The starting design is a nanobody against a bacterial DUF2249 domain-containing protein. It sits on a mostly helical patch of the target, using all three CDR loops and some framework.

Starting nanobody: QVQLVESGGGLVQPGGSLRLSCAASGFTISDYMMYWVRQAPGKGPEWLSHMYGGDGSTKYTDSVKGRFTISRDNAKNTLYLQMNSLKPDDTAVYYCVAISDEKYDQLYWGQGTQVTVSS

Target: MTTSFAATVNATEYPPHLKHKVIFETFDGLKAGEAMLLVNDHDPMPLHYQFELERPGIYEWEYIEKGPEWFRIRIGRIDGSSANA

Here is the predicted structure of the unmutated complex.
């Protein structure tokens, strides 16, 4: 599988109150099977919890780089309507 | 020590209203993303609404838009959910959840308050 991204968001470019909006709008624009790359300067564990709370069963979370300086996460969109496994 | 305490739940008839409160201690709620989440019997947690830290802008799930209103009183460090036009399908335990905008931050849940909508 190739690691290609339909979108990239560097969270450090946004103030805290805009990070959620930009990231979730980007994710919501993905088609099933597509992924976005999230780039951040710290482990975005609160964002991971927000995805589980707000988009259960339709996202994937995979670290591509896990610090110490940069965190790069693949956030994939899966088809929630057919995710009966 | 961080605490979230929900109150204001109870039994109400269809079409009725309730206001839930979530009193927070140990942190300042305007620094956090604040959420209302509910869990009906036999179902997983359902996100209803959140309020962004800082500017206090809000988002709602479609099933509660126009019926529920999230708000906060920063002086009392308290989050509210005004629930109008209640339906039997709104029966659930309602939770307040706080999520930090900062590094290594925690997710806090309240103990929940029961809302029952029945004739």
């Amino acid at each position: 599988m190739t690691t290609s991204f339909a979108a990239t968001v560097n969270a450090t470019e946004y103030p805290p109150h805009l990070k959620h909006k930009v990231i979730f709008e980007t994710f919501d624009g993905l088609k099933a099977g597509e992924a976005m790359l999230l780039v951040n300067d710290h482990d975005p564990m609160p964002l991971h919890y927000q995805f589980e709370l707000e988009r259960p069963g339709i996202y994937e979370w995979e670290y591509i780089e896990k610090g110490p300086e940069w965190f790069r996460i693949r956030i994939g969109r899966i088809d929630g309507s057919s995710a009966n496994a | 020590q961080v605490q979230l305490v929900e109150s204001g739940g109870g039994l109400v008839q269809p079409g009725g209203s309730l206001r839930l409160s979530c009193a927070a201690s140990g942190f300042t709620i305007s620094d956090y993303m604040m959420y209302w989440v509910r869990q009906a019997p036999g179902k997983g947690p359902e996100w209803l609404s959140h309020m962004y830290g800082g500017d206090g802008s809000t988002k709602y799930t479609d099933s509660v838009k126009g019926r529920f209103t999230i708000s906060r009183d920063n002086a009392k460090n308290t989050l509210y959910l005004q629930m109008n036009s209640l339906k039997p399908d709104d029966t659930a335990v309602y939770y307040c959840v706080a999520i930090s905008d900062e590094k290594y931050d925690q997710l806090y849940w309240g103990q929940g308050t029961q809302v029952t909508v029945s004739s």

Residues are numbered sequentially along each chain, not by an antibody scheme. Binder Y35 hydrogen-bonds to target Q50 and E54 and, with framework W47, rests against target L53 and E54. Binder M33, Y52 and S57 gather around target H20 and K21, while CDR3 reaches target P16, H42, P46, Y49 and Q50. All structures and outcomes here are computed predictions, untested by experiment.

## Trial 1

Q: Binder Y52 hydrogen-bonds to target H20 and lies against H20 and K21, S100 grazes target P46, and K103 rests on target H42. What do Y52L, S100G and K103G do together?

A: Predicted affinity falls. No reliable pose emerges, so new contacts are unknown. Losing the aromatic ring or loosening CDR3 with glycines could each be responsible.

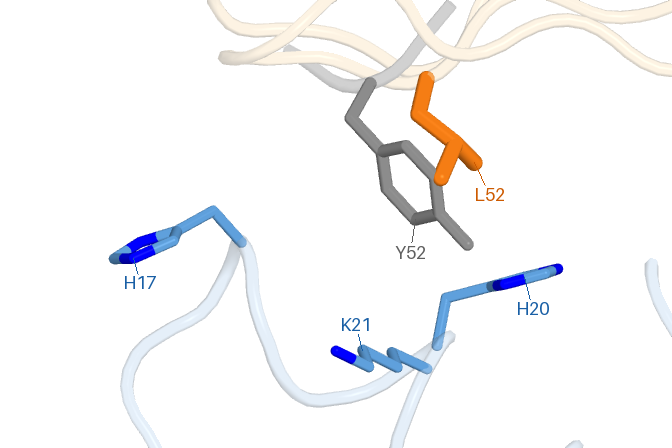
Y52L near target H17, H20 and K21, with the old side chain gray, the new one orange and target residues blue. Throughout, dashed lines are the polar contacts of just the one model drawn; only those that persist from model to model count as bonds in the text.

## Trial 2

Q: Binder Y35 engages target Q50, L53 and E54, Y52 meets target H20 and K21, and I99 lies against target P46 and Q50. How does Y35P with Y52W and I99L fare?

A: It scores far below the starting design and cannot be placed with confidence. Proline cannot make tyrosine's hydrogen bonds and may distort the strand, though the other changes could also contribute.

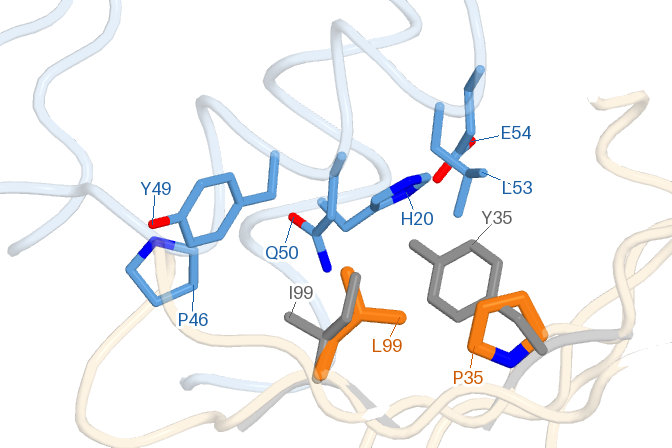
I99L and Y35P with target H20, P46, Y49, Q50, L53 and E54.

## Trial 3

Q: Binder I99, in CDR3, presses against target P46 and Q50. What happens with I99P alone?

A: The variant ranks lower than the start, with an uncertain pose. Proline restricts the backbone and lacks isoleucine's branched side chain, which may spoil the fit at the base of the loop.

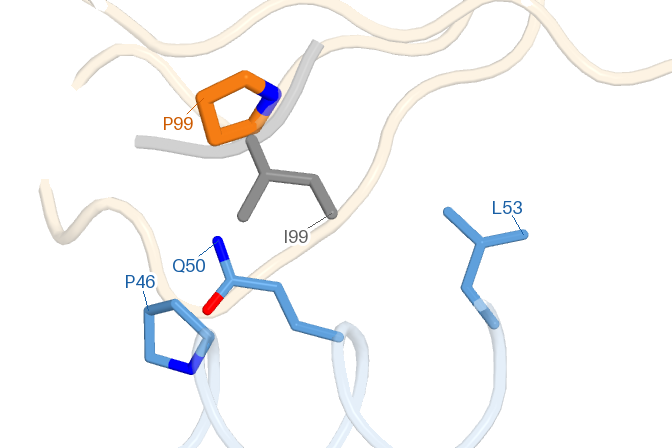
I99P beside target P46, Q50 and L53.

## Trial 4

Q: In the binder's CDR2, Y52 hydrogen-bonds to target H20, G53 brushes target H17, and S57 hydrogen-bonds to target K21. What follows from Y52F, G53S and S57V?

A: Predicted affinity falls. F52 still lies against target H20, but without the hydrogen bond or the K21 contact, and neither S53 nor V57 touches the target steadily. Removing hydroxyls beside this polar patch is a plausible cause, although no change is isolated.

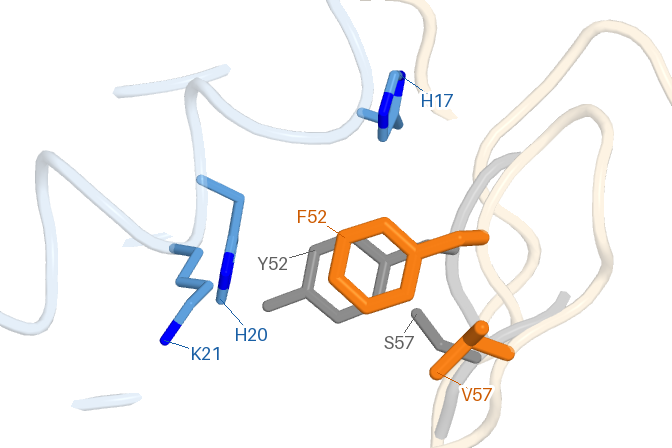
Y52F and S57V with target H17, H20 and K21.

## Trial 5

Q: Binder Y52 sits against target H20 and K21, D55 just reaches target K21, and K103 leans on target H42. Where do Y52E, D55V and K103L leave the design?

A: It ranks far lower than the start, and the model finds no convincing arrangement. Trading a contacting ring for a carboxylate may be costly, as may removing the negative charge at position 55 near the target's lysine.

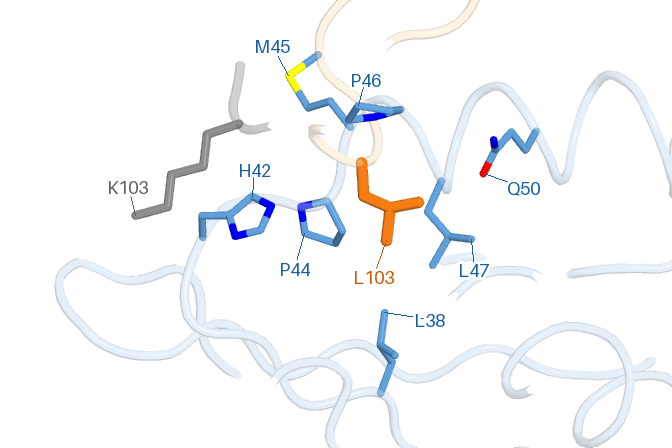
K103L with nearby target residues, including H42, P44, M45 and P46.

## Trial 6

Q: Binder Y52 contacts target H20 and K21, while CDR3 residues D101 and K103 contact target P16 and H42, respectively. What is the effect of Y52W, D101F and K103Y?

A: The variant scores below the start. W52 covers target H17 and H20 without a hydrogen bond, F101 only skims target P16, and Y103 makes a backbone hydrogen bond with target H42. Binder S57 loses its bond to target K21. The larger rings seem to rearrange contacts without improving the fit.

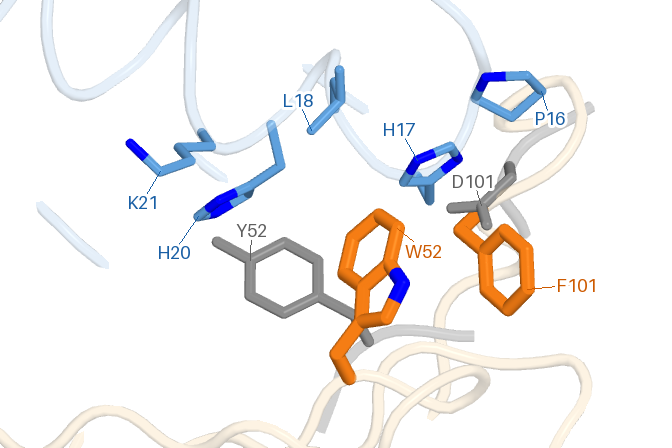
Y52W and D101F near target P16, H17, H20 and K21.

## Trial 7

Q: Binder Y35, in CDR1, hydrogen-bonds to target Q50 and E54 and rests on L53 and E54. What does Y35D do?

A: Predicted affinity falls sharply, leaving no trustworthy pose. Aspartate is probably too short to replace the ring's contacts, and it would bring negative charge near target E54.

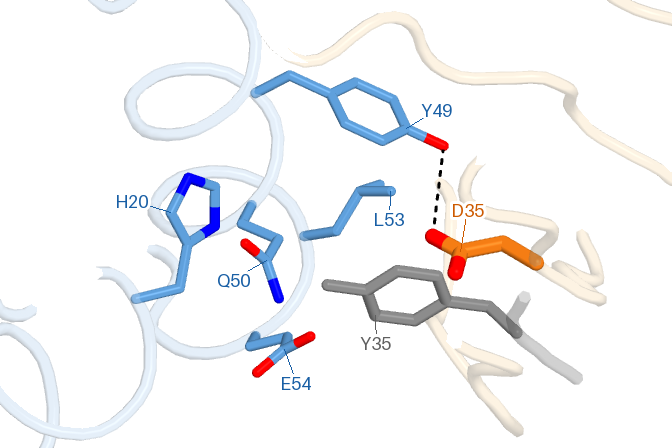
Y35D with target H20, Y49, Q50, L53 and E54.

## Trial 8

Q: Binder I99 fits against target P46 and Q50. How does I99L fare on its own?

A: It scores far below the start. Without a dependable pose, contacts cannot explain the size of the drop. Leucine matches isoleucine in size but branches farther from the backbone, so shape appears to matter here beyond hydrophobicity.

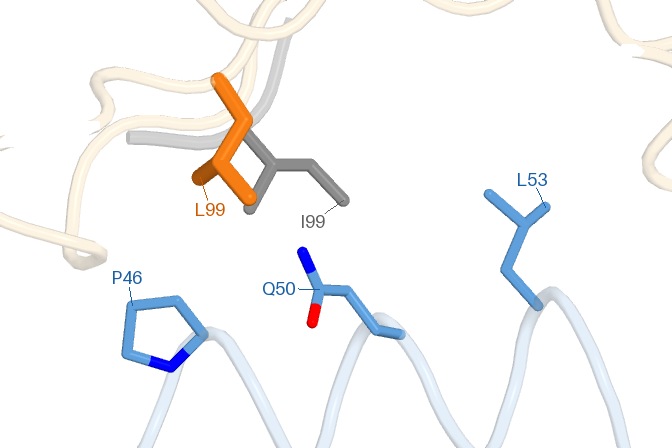
I99L beside target P46, Q50 and L53.

## Trial 9

Q: Binder S30 in CDR1 and E102 in CDR3 have no steady target contact, and G53 brushes target H17. What comes of S30R, G53S and E102Y?

A: Predicted affinity is essentially unchanged, and the changes are not kept. Y102 settles on target P16, R30 makes no lasting contact, and S53 grazes target H17. Binder S57 loses its hydrogen bond to target K21, so small gains and losses may cancel.

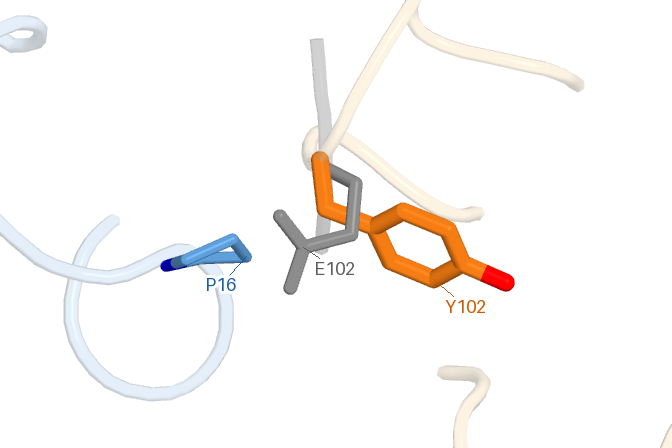
E102Y beside target P16.

## Trial 10

Q: Binder S57, in CDR2, hydrogen-bonds to target K21. What happens with S57Y?

A: The variant ranks about level with the start, which remains the best design so far. Y57 finds no steady partner, and binder Y52 shifts from target H20 and K21 to H17. This suggests that CDR2 has more than one acceptable arrangement and that the serine's hydrogen bond is dispensable.

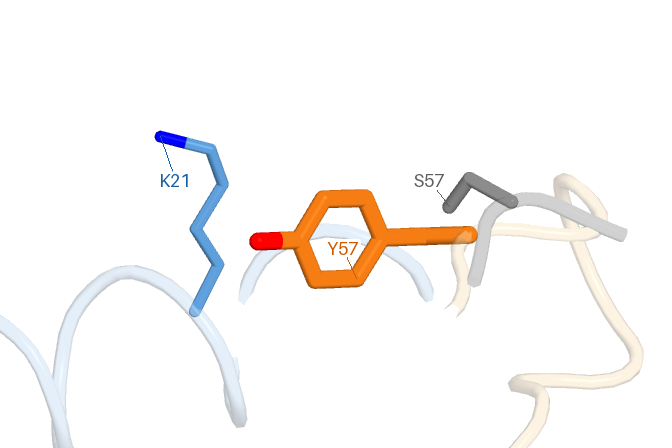
S57Y beside target K21.

## Trial 11

Q: Binder G53 lightly touches target H17, while G54 in CDR2 and Y104 in CDR3 have no steady contact. How do G53S, G54F and Y104S perform?

A: Predicted affinity rises, and all three changes carry forward in the best design so far. F54 lies against target P16 and H17, S53 has no stable contact, and S104 grazes target P46. Binder D105 also meets target M45. Phenylalanine suits proline and histidine rings and is a plausible source of the gain, but its share cannot be separated from the others.

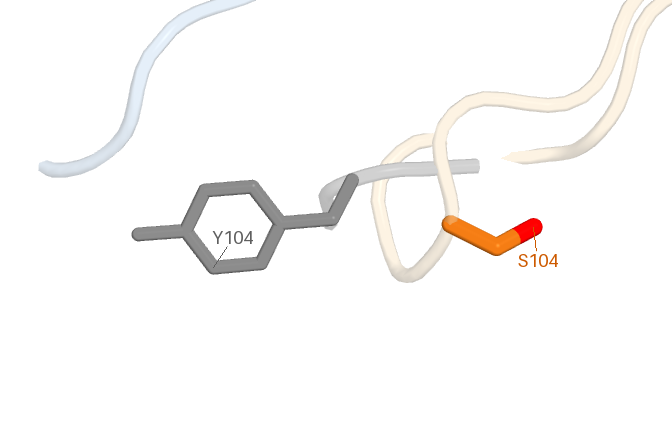
Y104S, with no target residue close enough to be drawn.

## Trial 12

Q: In the best design so far, binder Y35 rests on target L53 and E54 and hydrogen-bonds to E54. What does Y35E do?

A: The variant ranks far lower, and its pose is unresolved. Glutamate reaches farther than aspartate, but it likewise lacks an aromatic face for target L53 and may repel E54.

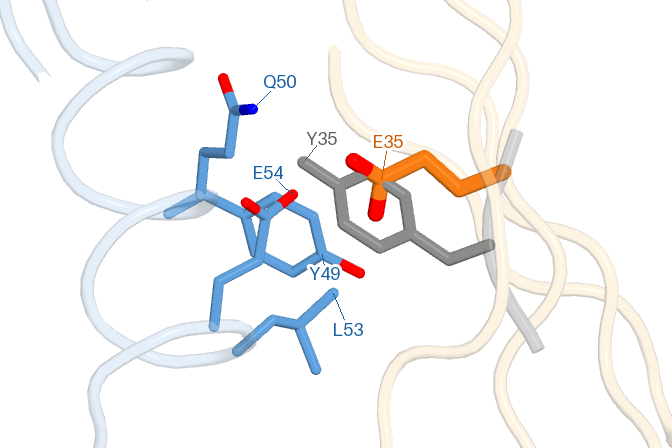
Y35E with target Y49, Q50, L53 and E54.

## Trial 13

Q: Binder Y35 offers its ring to target L53 and E54 and a hydrogen bond to E54. What is the result of Y35S?

A: Predicted affinity falls steeply, with no reliable placement. Serine keeps a hydroxyl but probably cannot span the gap. Since it is neutral, charge repulsion alone is unlikely to explain the losses at this position.

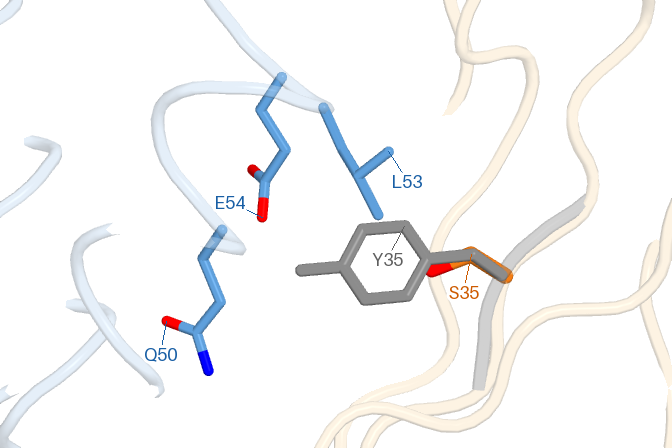
Y35S near target Q50, L53 and E54.

## Trial 14

Q: In the binder's CDR3, D101 now skims target P46, Q106 brushes target Y49, and L107 lies against that same tyrosine. How do D101E, Q106F and L107G fare?

A: Together they score far below the best design so far, and no clear pose emerges. Glycine removes the side chain that met target Y49 and may loosen the loop, but the other two changes cannot be ruled out.

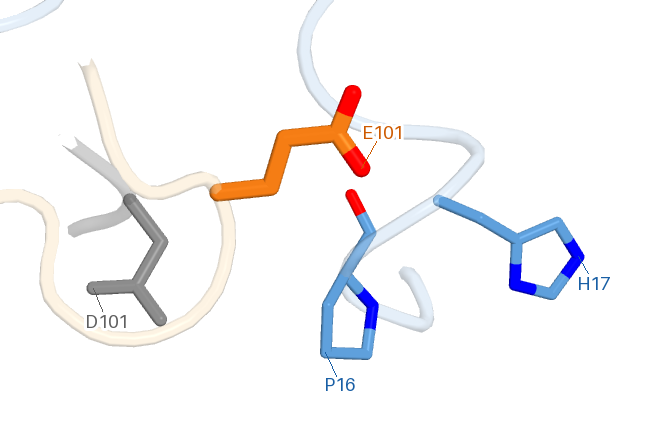
D101E with target P16 and H17.

## Trial 15

Q: Binder D101 makes only glancing contact with target P46. What follows from D101M?

A: Predicted affinity holds about steady, so the change is not kept. M101 nestles against target K19, H20 and L47, and binder E102 gains contact with target P16, while binder D105 leaves target M45. The loop's rearrangement may offset the new packing; added contacts need not mean a better design.

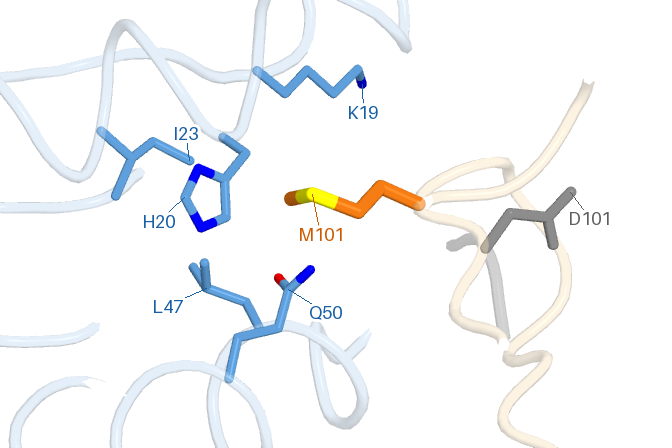
D101M among target K19, H20, I23, L47 and Q50.

## Trial 16

Q: Binder Y35 lies against target L53 and hydrogen-bonds to the acidic E54. What happens with Y35R?

A: The variant ranks far lower than the best design so far and has no credible pose. Arginine could in principle pair with target E54, but the site seems to need tyrosine's shape more than an opposite charge.

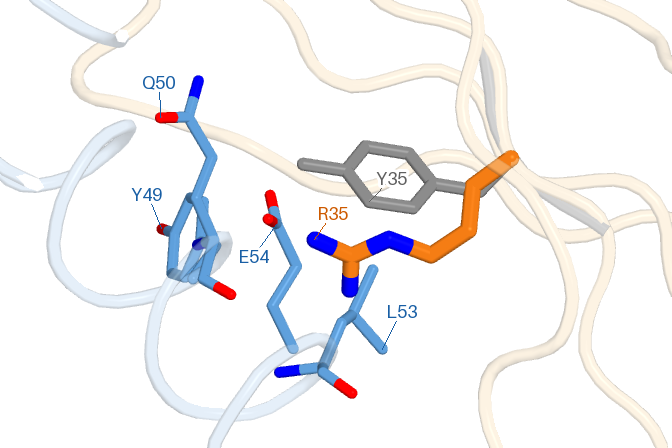
Y35R with target Y49, Q50, L53 and E54.

## Trial 17

Q: Binder Q106, in CDR3, only brushes target Y49. What does Q106W do?

A: Predicted affinity rises greatly, and the change is kept. W106 lies against target M45, P46 and Y49. In the binder's framework, V37 now meets target L53 and W109 hydrogen-bonds to target Y49. Binder E102 gains contact with target P16, while binder D105 loses target M45. The broad indole ring probably covers this nonpolar patch better than glutamine and may help seat the framework.

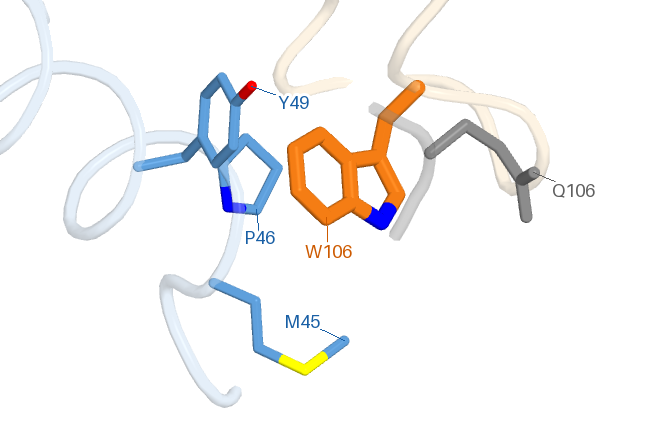
Q106W beside target M45, P46 and Y49.

## The final design and what the target favors

The best design overall carries G53S, G54F, Y104S and Q106W, and it ranks far higher than the start.

Final sequence: QVQLVESGGGLVQPGGSLRLSCAASGFTISDYMMYWVRQAPGKGPEWLSHMYSFDGSTKYTDSVKGRFTISRDNAKNTLYLQMNSLKPDDTAVYYCVAISDEKSDWLYWGQGTQVTVSS

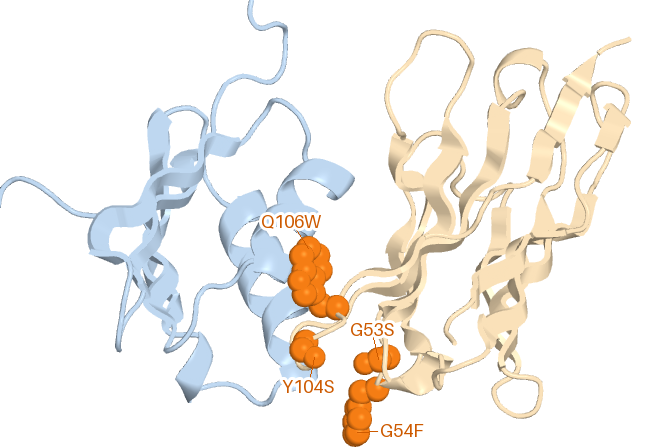
The whole final complex, with the target pale blue, the binder pale orange and side chains that differ from the start as orange spheres.

The predictions favor aromatic and hydrophobic side chains along the target's helical surface from M45 to E54. Tryptophan at binder position 106, the only gain traced to a single change, covers target M45, P46 and Y49, with binder I99, L107 and W109 also meeting that tyrosine. Binder Y35 combines ring packing with hydrogen bonds to target Q50 and E54, while framework V37 and W47 join it around target L53.

At the target's P16 to K21 patch, the favored arrangement puts binder M33 and Y52 against target H20, binder F54 against target H17, and binder D55 in a salt bridge with target K21. This evidence is softer, since none of these positions is changed alone. Binder positions 57 and 101 accept tyrosine and methionine, respectively, without benefit.

The predictions argue against charged or small replacements for binder Y35, and against leucine or proline in place of I99. Replacing binder Y52 or cutting L107 back to glycine also looks risky, although those losses appear only in combination with other changes.